# Mutating a minibinder against a response regulator receiver protein

The target was a response regulator receiver protein from Ktedonobacter racemifer.

Target sequence: MPEFLYWNKESTYSGIKTVLIVEDDPDIGEMLVEILLAETPYQVKLIQDASTAREIVRTLTPQLVILDYLLPHMDGVACLDALRARKGLERVPAIIMSANLPKRVRERTDVLLVEKPFDLYQFVALVMQVLETE

Starting binder sequence: DDDDEEEEKIIKLLEEFIELMEEFKFFIRKGGGDDTEEAEKLFKELIKLFIKLLKKFRRYRRKNDDDEEVKELYKEVIKLFPELFFIFF

Co-folded model of the target and the binder:
């Protein structure tokens, strides 16, 4: 019973949704985690770089990926494209956060864009809108 | 009782957050935004206090999910943080 109560068979259950946040600033990242945990029923995983993101998706299938555009060693769009190369994540919804979006990113139609500064309540509403599509 | 003590701690932390927020606004209004290191330091302090508030609200609400006054206070606190982003950026 104890072991079984802690285990949510997420891969065989389509009930609990997981949000992956890629944000290298630990304070901003923790803030985003706390607001999502407070306002939504989702599971949230915070990671700080693209290489860790590529590793974690080998065993975690997020239903939404939220990325800061400025990441160590590569931009958030490049990171997203790498994640989407993985089978099962080809069409994963994505939010890119940035203070200054390059023209090539603003012109993409396969991501949602959030310009900094943003309202945290509106951010939560956007996340819920993406994950509660019907 | 213990619930009243925890609510009082939340209010006290919120007062600290508001005071630091007013200090930040004053600093920026006086041209302190040109000193990006000090402005960033104050902003990070505000973020850390805000995170503490969020954690306390989440823990309190889990034990007291029927407390509508605390729920409304939480909603107002959430609105305060974006205002700082608009001031700083």
């Amino acid at each position: 019973m104890p072991e079984f109560l802690y285990w949510n068979k997420e891969s065989t259950y389509s009930g609990i949704k997981t949000v992956l946040i890629v944000e290298d600033d630990p304070d901003i990242g923790e803030m985003l985690v706390e607001i999502l945990l407070a306002e939504t029923p989702y599971q949230v995983k915070l990671i700080q770089d693209a290489s860790t993101a590529r590793e974690i998706v080998r065993t975690l299938t997020p239903q939404l990926v939220i990325l800061d555009y400025l990441l160590p060693h590569m931009d958030g769009v490049a990171c997203l494209d790498a994640l989407r190369a993985r089978k099962g994540l080809e069409r994963v919804p994505a939010i890119i956060m940035s203070a200054n979006l390059p023209k090539r990113v603003r012109e993409r139609t396969d991501v949602l864009l959030v310009e900094k500064p943003f309202d945290l309540y509106q951010f939560v509403a956007l996340v819920m809108q993406v994950l509660e599509t019907e | 009782d213990d619930d009243d003590e925890e609510e009082e701690k939340i209010i006290k932390l919120l007062e600290e957050f508001i005071e630091l927020m007013e200090e930040f606004k004053f600093f920026i209004r006086k041209g302190g935004g040109d000193d990006t290191e000090e402005a960033e330091k104050l902003f990070k302090e505000l973020i850390k206090l805000f995170i503490k508030l969020l954690k306390k609200f989440r823990r309190y609400r889990r034990k007291n999910d029927d407390d509508e006054e605390v729920k409304e206070l939480y909603k107002e606190v959430i609105k305060l943080f974006p205002e700082l982003f608009f001031i700083f950026f």

All structures and binding changes described here were computed predictions, not measurements.

## Step 1: K44->R

Binder K44, in helix 2, formed salt bridges with target D25 and D27. With K44->R, predicted binding went up, and the variant became the reference, the design on which further mutations were made. Arginine kept both bridges, and its broad guanidinium group may have spanned the paired carboxylates better.

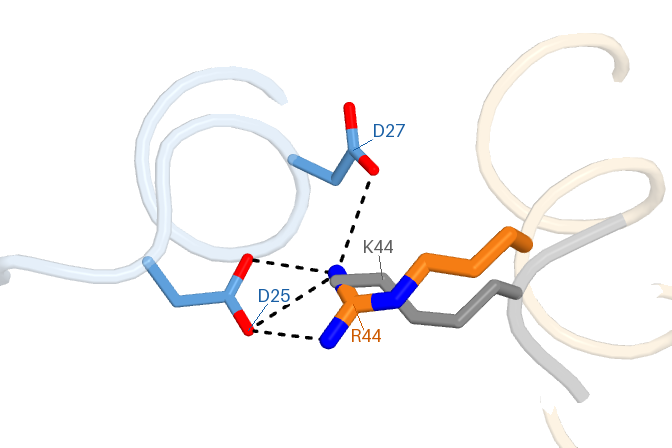
K44->R beside target D25 and D27, with the old side chain gray, the new one orange and target residues blue. Each close-up shows one of several predicted models, with close polar atoms joined by dashes; some don't hold up in repeat predictions, and the text doesn't count them.

## Step 2: K48->R and P82->M

Binder K48 in helix 2 only grazed target D27, as P82 in helix 3 did target D119. The variant outperformed the reference in modelled binding, and both mutations were kept. R48 formed a salt bridge with D27, while M82 lay against target D119 and L120. Either the charge pairing or the added nonpolar surface could have been responsible.

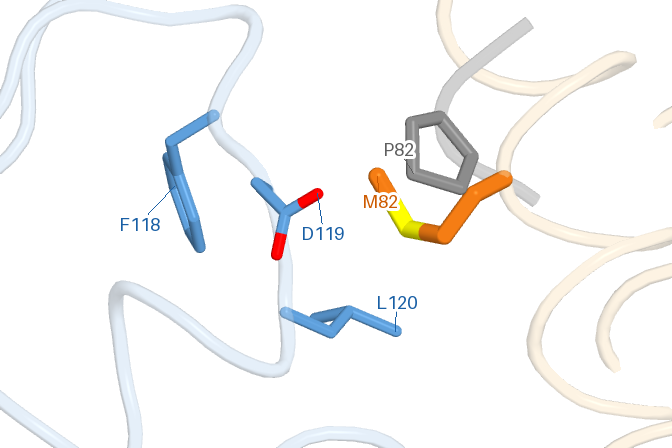
P82->M with target F118, D119 and L120.

## Step 3: R48->M, I78->F and M82->F

Binder R48 paired with target D27, while in helix 3, I78 touched target Y121 and M82 met target D119 and L120. The predicted binding call was essentially no change, so the reference stood. The binder repositioned: M48 left D27, F78 additionally reached target L5, I35 and E39, and F82 added Y121. The extra aromatic contact may have offset the lost salt bridge.

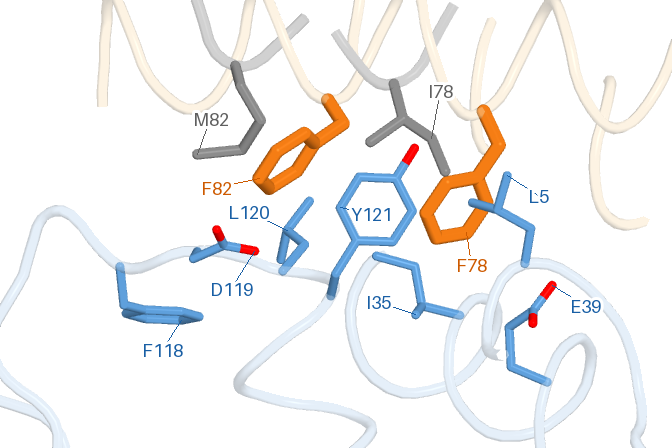
M82->F and I78->F with target L5, I35, E39 and F118 through Y121.

## Step 4: F85->L

Binder F85, in helix 3, rested on target P117. In predicted binding, the leucine variant was improved, and it became the reference. L85 contacted target L120 instead, suggesting that an aliphatic side chain suited that nonpolar spot. Elsewhere, binder R61 exchanged its bridge to target E39 for contacts with target W7 and the A38 backbone, and binder D65 paired with target K9.

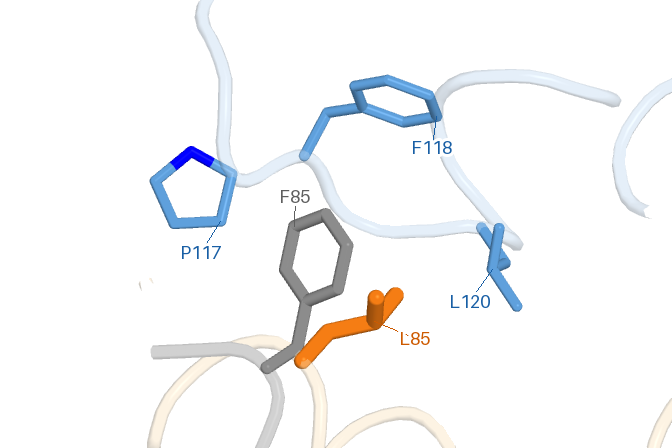
F85->L with target P117, F118 and L120.

## Step 5: F50->D and R61->Y

In helix 2, binder F50 lay against target M31 and L120, while R61 touched target W7 and hydrogen-bonded to the A38 backbone. Computed binding went down sharply, and the pair was discarded. Neither new residue held a lasting contact, and the binder moved. Putting a carboxylate against a hydrophobic patch was probably costly, although this step did not separate the two mutations.

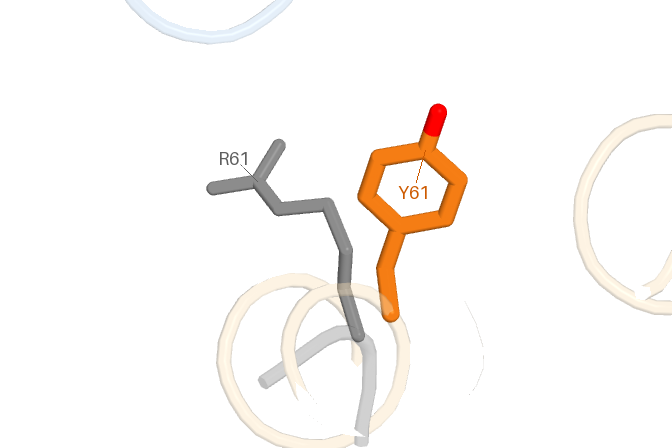
R61->Y, with the old binder overlaid on the new pose and no target residue near enough to draw.

## Step 6: F50->W and K75->P

Binder F50 covered target M31 and L120, and K75 in helix 3 formed a salt bridge with target E3. The variant's predicted binding fell far short of the reference, which was retained. W50 kept both contacts and added target I35, whereas P75 lost the bridge and only skimmed target Y121. Proline may have disturbed the helix, since it lacks a backbone NH, or tryptophan may have been too bulky.

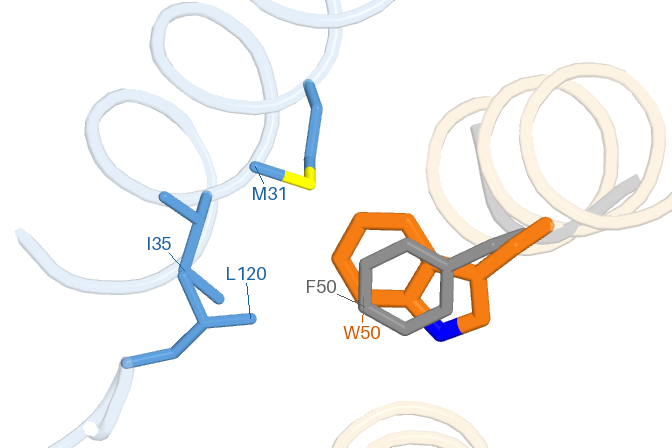
F50->W with target M31, I35 and L120.

## Step 7: R61->L, K79->R and F86->K

Binder R61 contacted target W7 and A38; in helix 3, K79 grazed target Y121 and F86 met target P117 and F118. The computed verdict on binding was no real change, and none was kept. L61 and K86 lost their contacts, while R79 remained marginal. Those contacts were apparently dispensable in this combination.

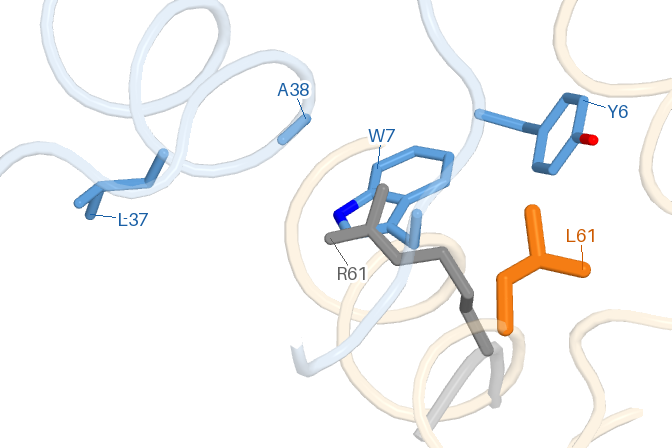
R61->L with target Y6, W7, L37 and A38.

## Step 8: K79->R

Binder K79, which only brushed target Y121, was next mutated alone. Binding-wise, the variant was predicted to be about unchanged, so lysine stayed. R79 made no consistent contact, as might be expected at the rim of an interface.

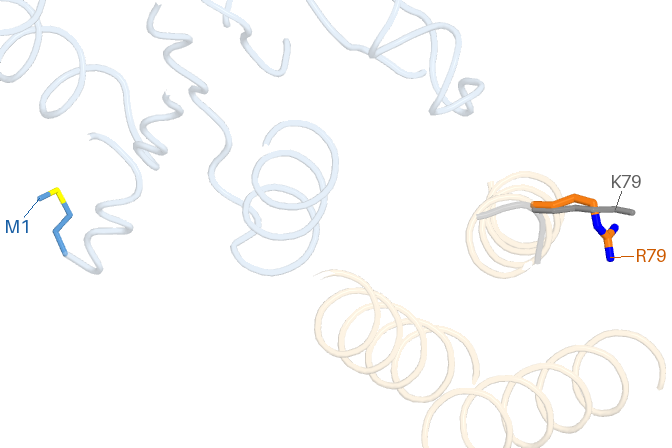
K79->R with target M1.

## Step 9: K71->F, L85->M and F89->Q

Binder K71 in helix 3 touched target W7, L85 met target L120, and the terminal F89 rested on target P117. Predicted binding rose, and all three mutations entered the reference. F71 had no lasting contact, while M85 and Q89 kept their predecessors' partners. Flexible methionine may have fitted L120 better, but the contacts neither explained the gain nor singled out a mutation.

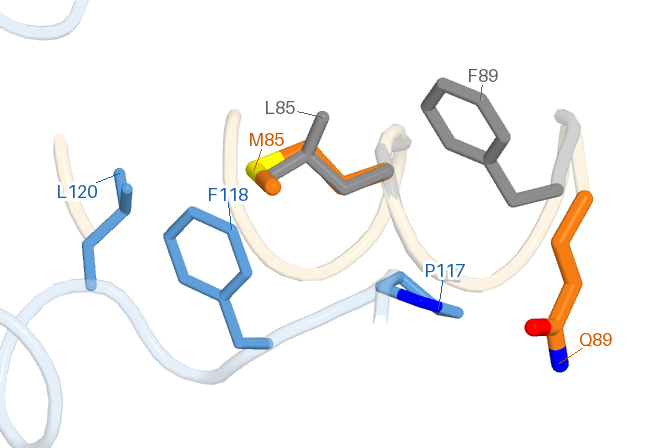
L85->M and F89->Q with target P117, F118 and L120.

## Step 10: I51->V

Binder I51, in helix 2, sat against target E30 and M31. The variant's modelled binding roughly matched the reference, and it was not adopted. Valine reached the same residues, so isoleucine's extra carbon seemed to matter little.

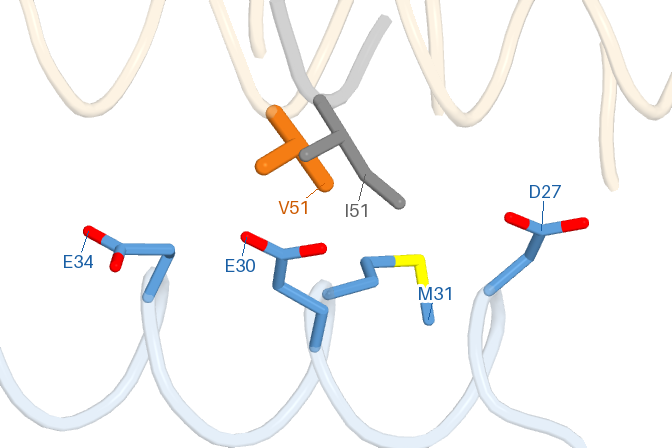
I51->V with target D27, E30, M31 and E34.

## Step 11: D1->S, R61->L and I78->A

Binder D1, at the N-terminus, had no target partner; R61 hydrogen-bonded to the target's A38 backbone, and I78 touched target Y121. The binding prediction was a loss, and the set was dropped. S1 remained unengaged, L61 only brushed target W7, and A78 met target F4 instead of Y121. Because R61->L had been tolerated in step 7, shrinking I78 was a plausible but unproven cause.

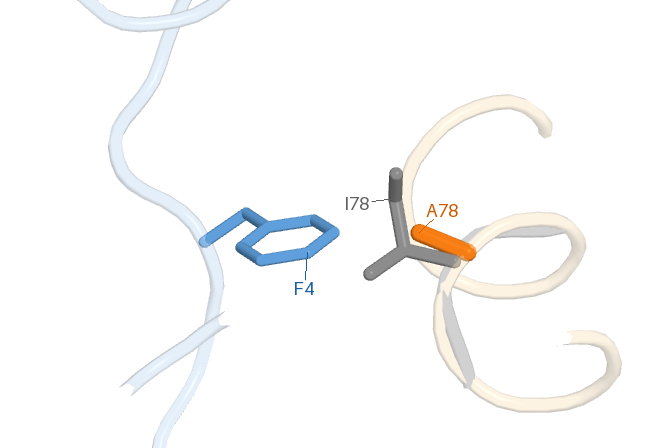
I78->A with target F4, the old binder overlaid on the new pose.

## Step 12: Y74->W

Binder Y74, in helix 3, lay against target A38 and E39 and hydrogen-bonded to the latter. In predicted binding, the variant was severely impaired, so tyrosine stayed. W74 hydrogen-bonded to target Y121 instead, the binder moved, and binder M82, M85 and F86 each lost a contact. The larger indole probably could not fit where tyrosine had.

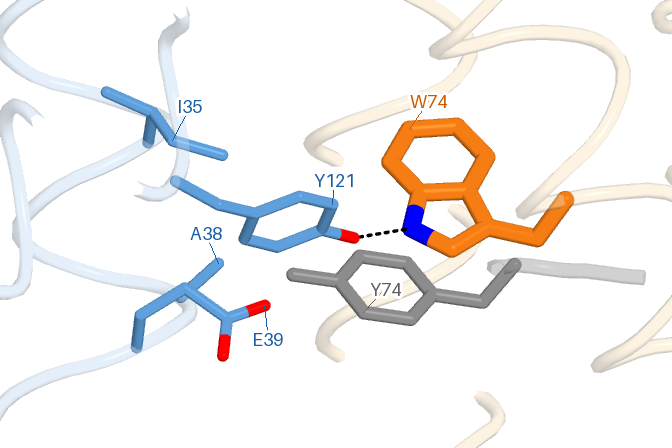
Y74->W with target I35, A38, E39 and Y121.

## Step 13: L54->M

Binder L54, in helix 2, contacted target E34 and I35. Computed binding went down with methionine, and leucine was retained. M54 kept only E34, and as the binder resettled, its F50 lost target L120. Leucine's branched shape may have seated the helix better than a linear chain could.

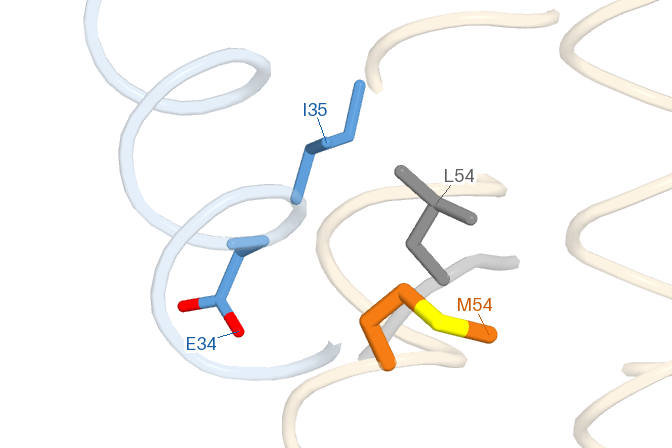
L54->M with target E34 and I35.

## Step 14: D66->G

Binder D66 lay in a loop with no stable target contact. The variant paralleled the reference in predicted binding and was not carried forward. Glycine was equally unengaged, which likely explained the indifference.

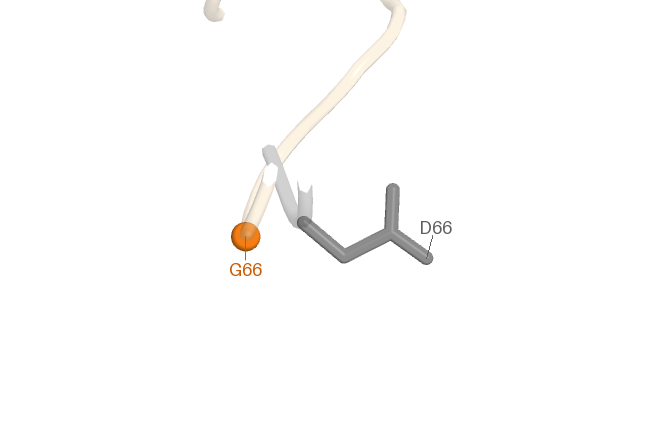
D66->G, with no target residue near enough to draw.

## Step 15: Y74->F

This mutation removed only the hydroxyl of binder Y74, which touched target A38 and hydrogen-bonded to target E39. The predicted binding call was a loss, and the reference stood. F74 lacked the hydrogen bond and scarcely reached either residue. Together with step 12, this suggested that the site needed both tyrosine's size and its hydroxyl.

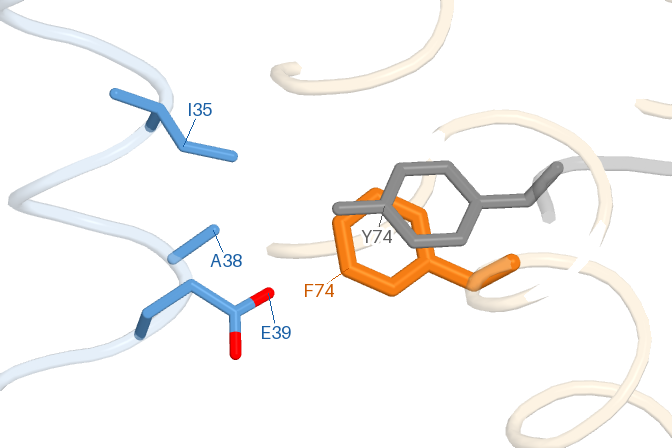
Y74->F with target I35, A38 and E39.

## Step 16: D65->P and I78->A

Binder loop residue D65 no longer had a target partner, while I78 touched target Y121. Modelled binding was greatly impaired, and neither mutation was kept. A78 only grazed target L120, and the binder moved, loosening its R48 and Y74 contacts. Both variants containing A78 had fared worse, suggesting a need for bulk there, though proline could also have distorted the loop.

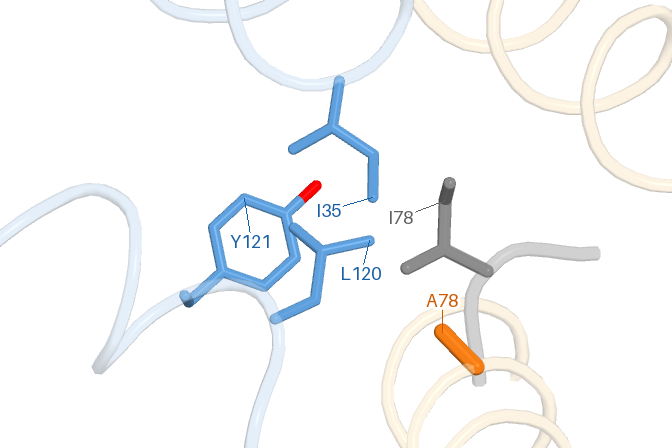
I78->A with target I35, L120 and Y121.

## Step 17: M82->F

Binder M82 stretched across target D119, L120 and Y121. With phenylalanine, predicted binding declined, so methionine stayed. F82 held only D119. The ring had reached all three in step 3, so its fit probably depended on its neighbors and the binder's position.

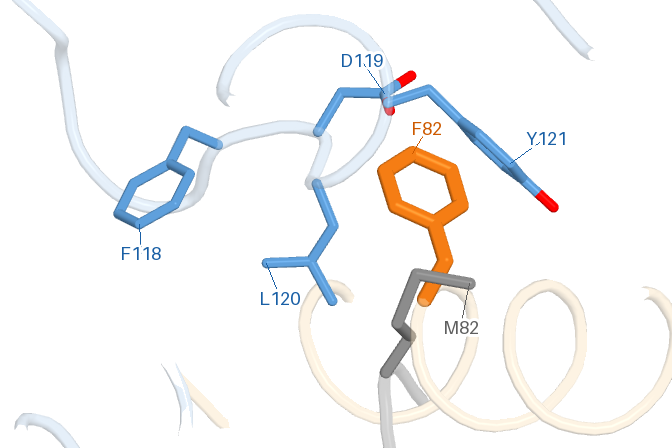
M82->F with target F118, D119, L120 and Y121.

## The final design and what the target favored

The best design was the reference from step 9, carrying K44->R, K48->R, K71->F, P82->M, F85->M (by way of leucine) and F89->Q. Its predicted binding was far better than the starting design's, and its interface was modelled with confidence.

Final binder sequence: DDDDEEEEKIIKLLEEFIELMEEFKFFIRKGGGDDTEEAEKLFRELIRLFIKLLKKFRRYRRKNDDDEEVFELYKEVIKLFMELMFIFQ

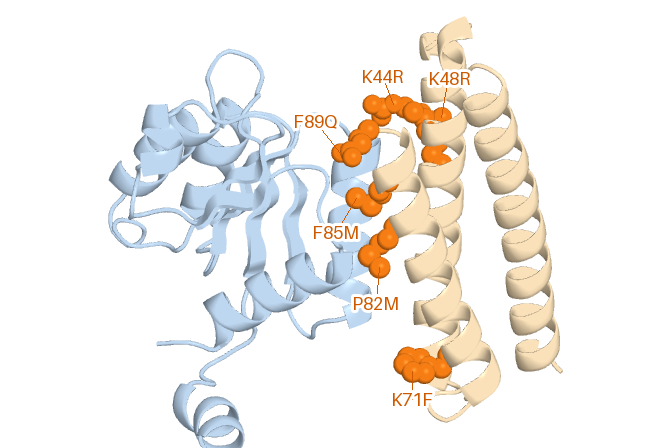
The final complex, with the target pale blue, the binder pale orange and side chains that differ from the start as orange spheres.

The predictions favored a binder that combined positive charges with a closely fitted hydrophobic surface. On helix 2, R44 and R48 engaged the target's D25 and D27 patch, while the unmutated K55 and R58 paired with target E30 and E34. Binder F50, isoleucine or valine at 51, L54 and F81 covered the nonpolar surface of target M31, I35 and L120.

On helix 3, the models favored tyrosine at 74 to hydrogen-bond with target E39 and a sizeable hydrophobic residue at 78 against target Y121. The best design also placed flexible methionines at 82 and 85 beside target L120.

The predictions argued against tryptophan or phenylalanine at binder position 74, methionine at 54, and phenylalanine alone at 82. Aspartate at 50, proline at 75 and alanine at 78 also looked worth avoiding, although each was tried only alongside other mutations.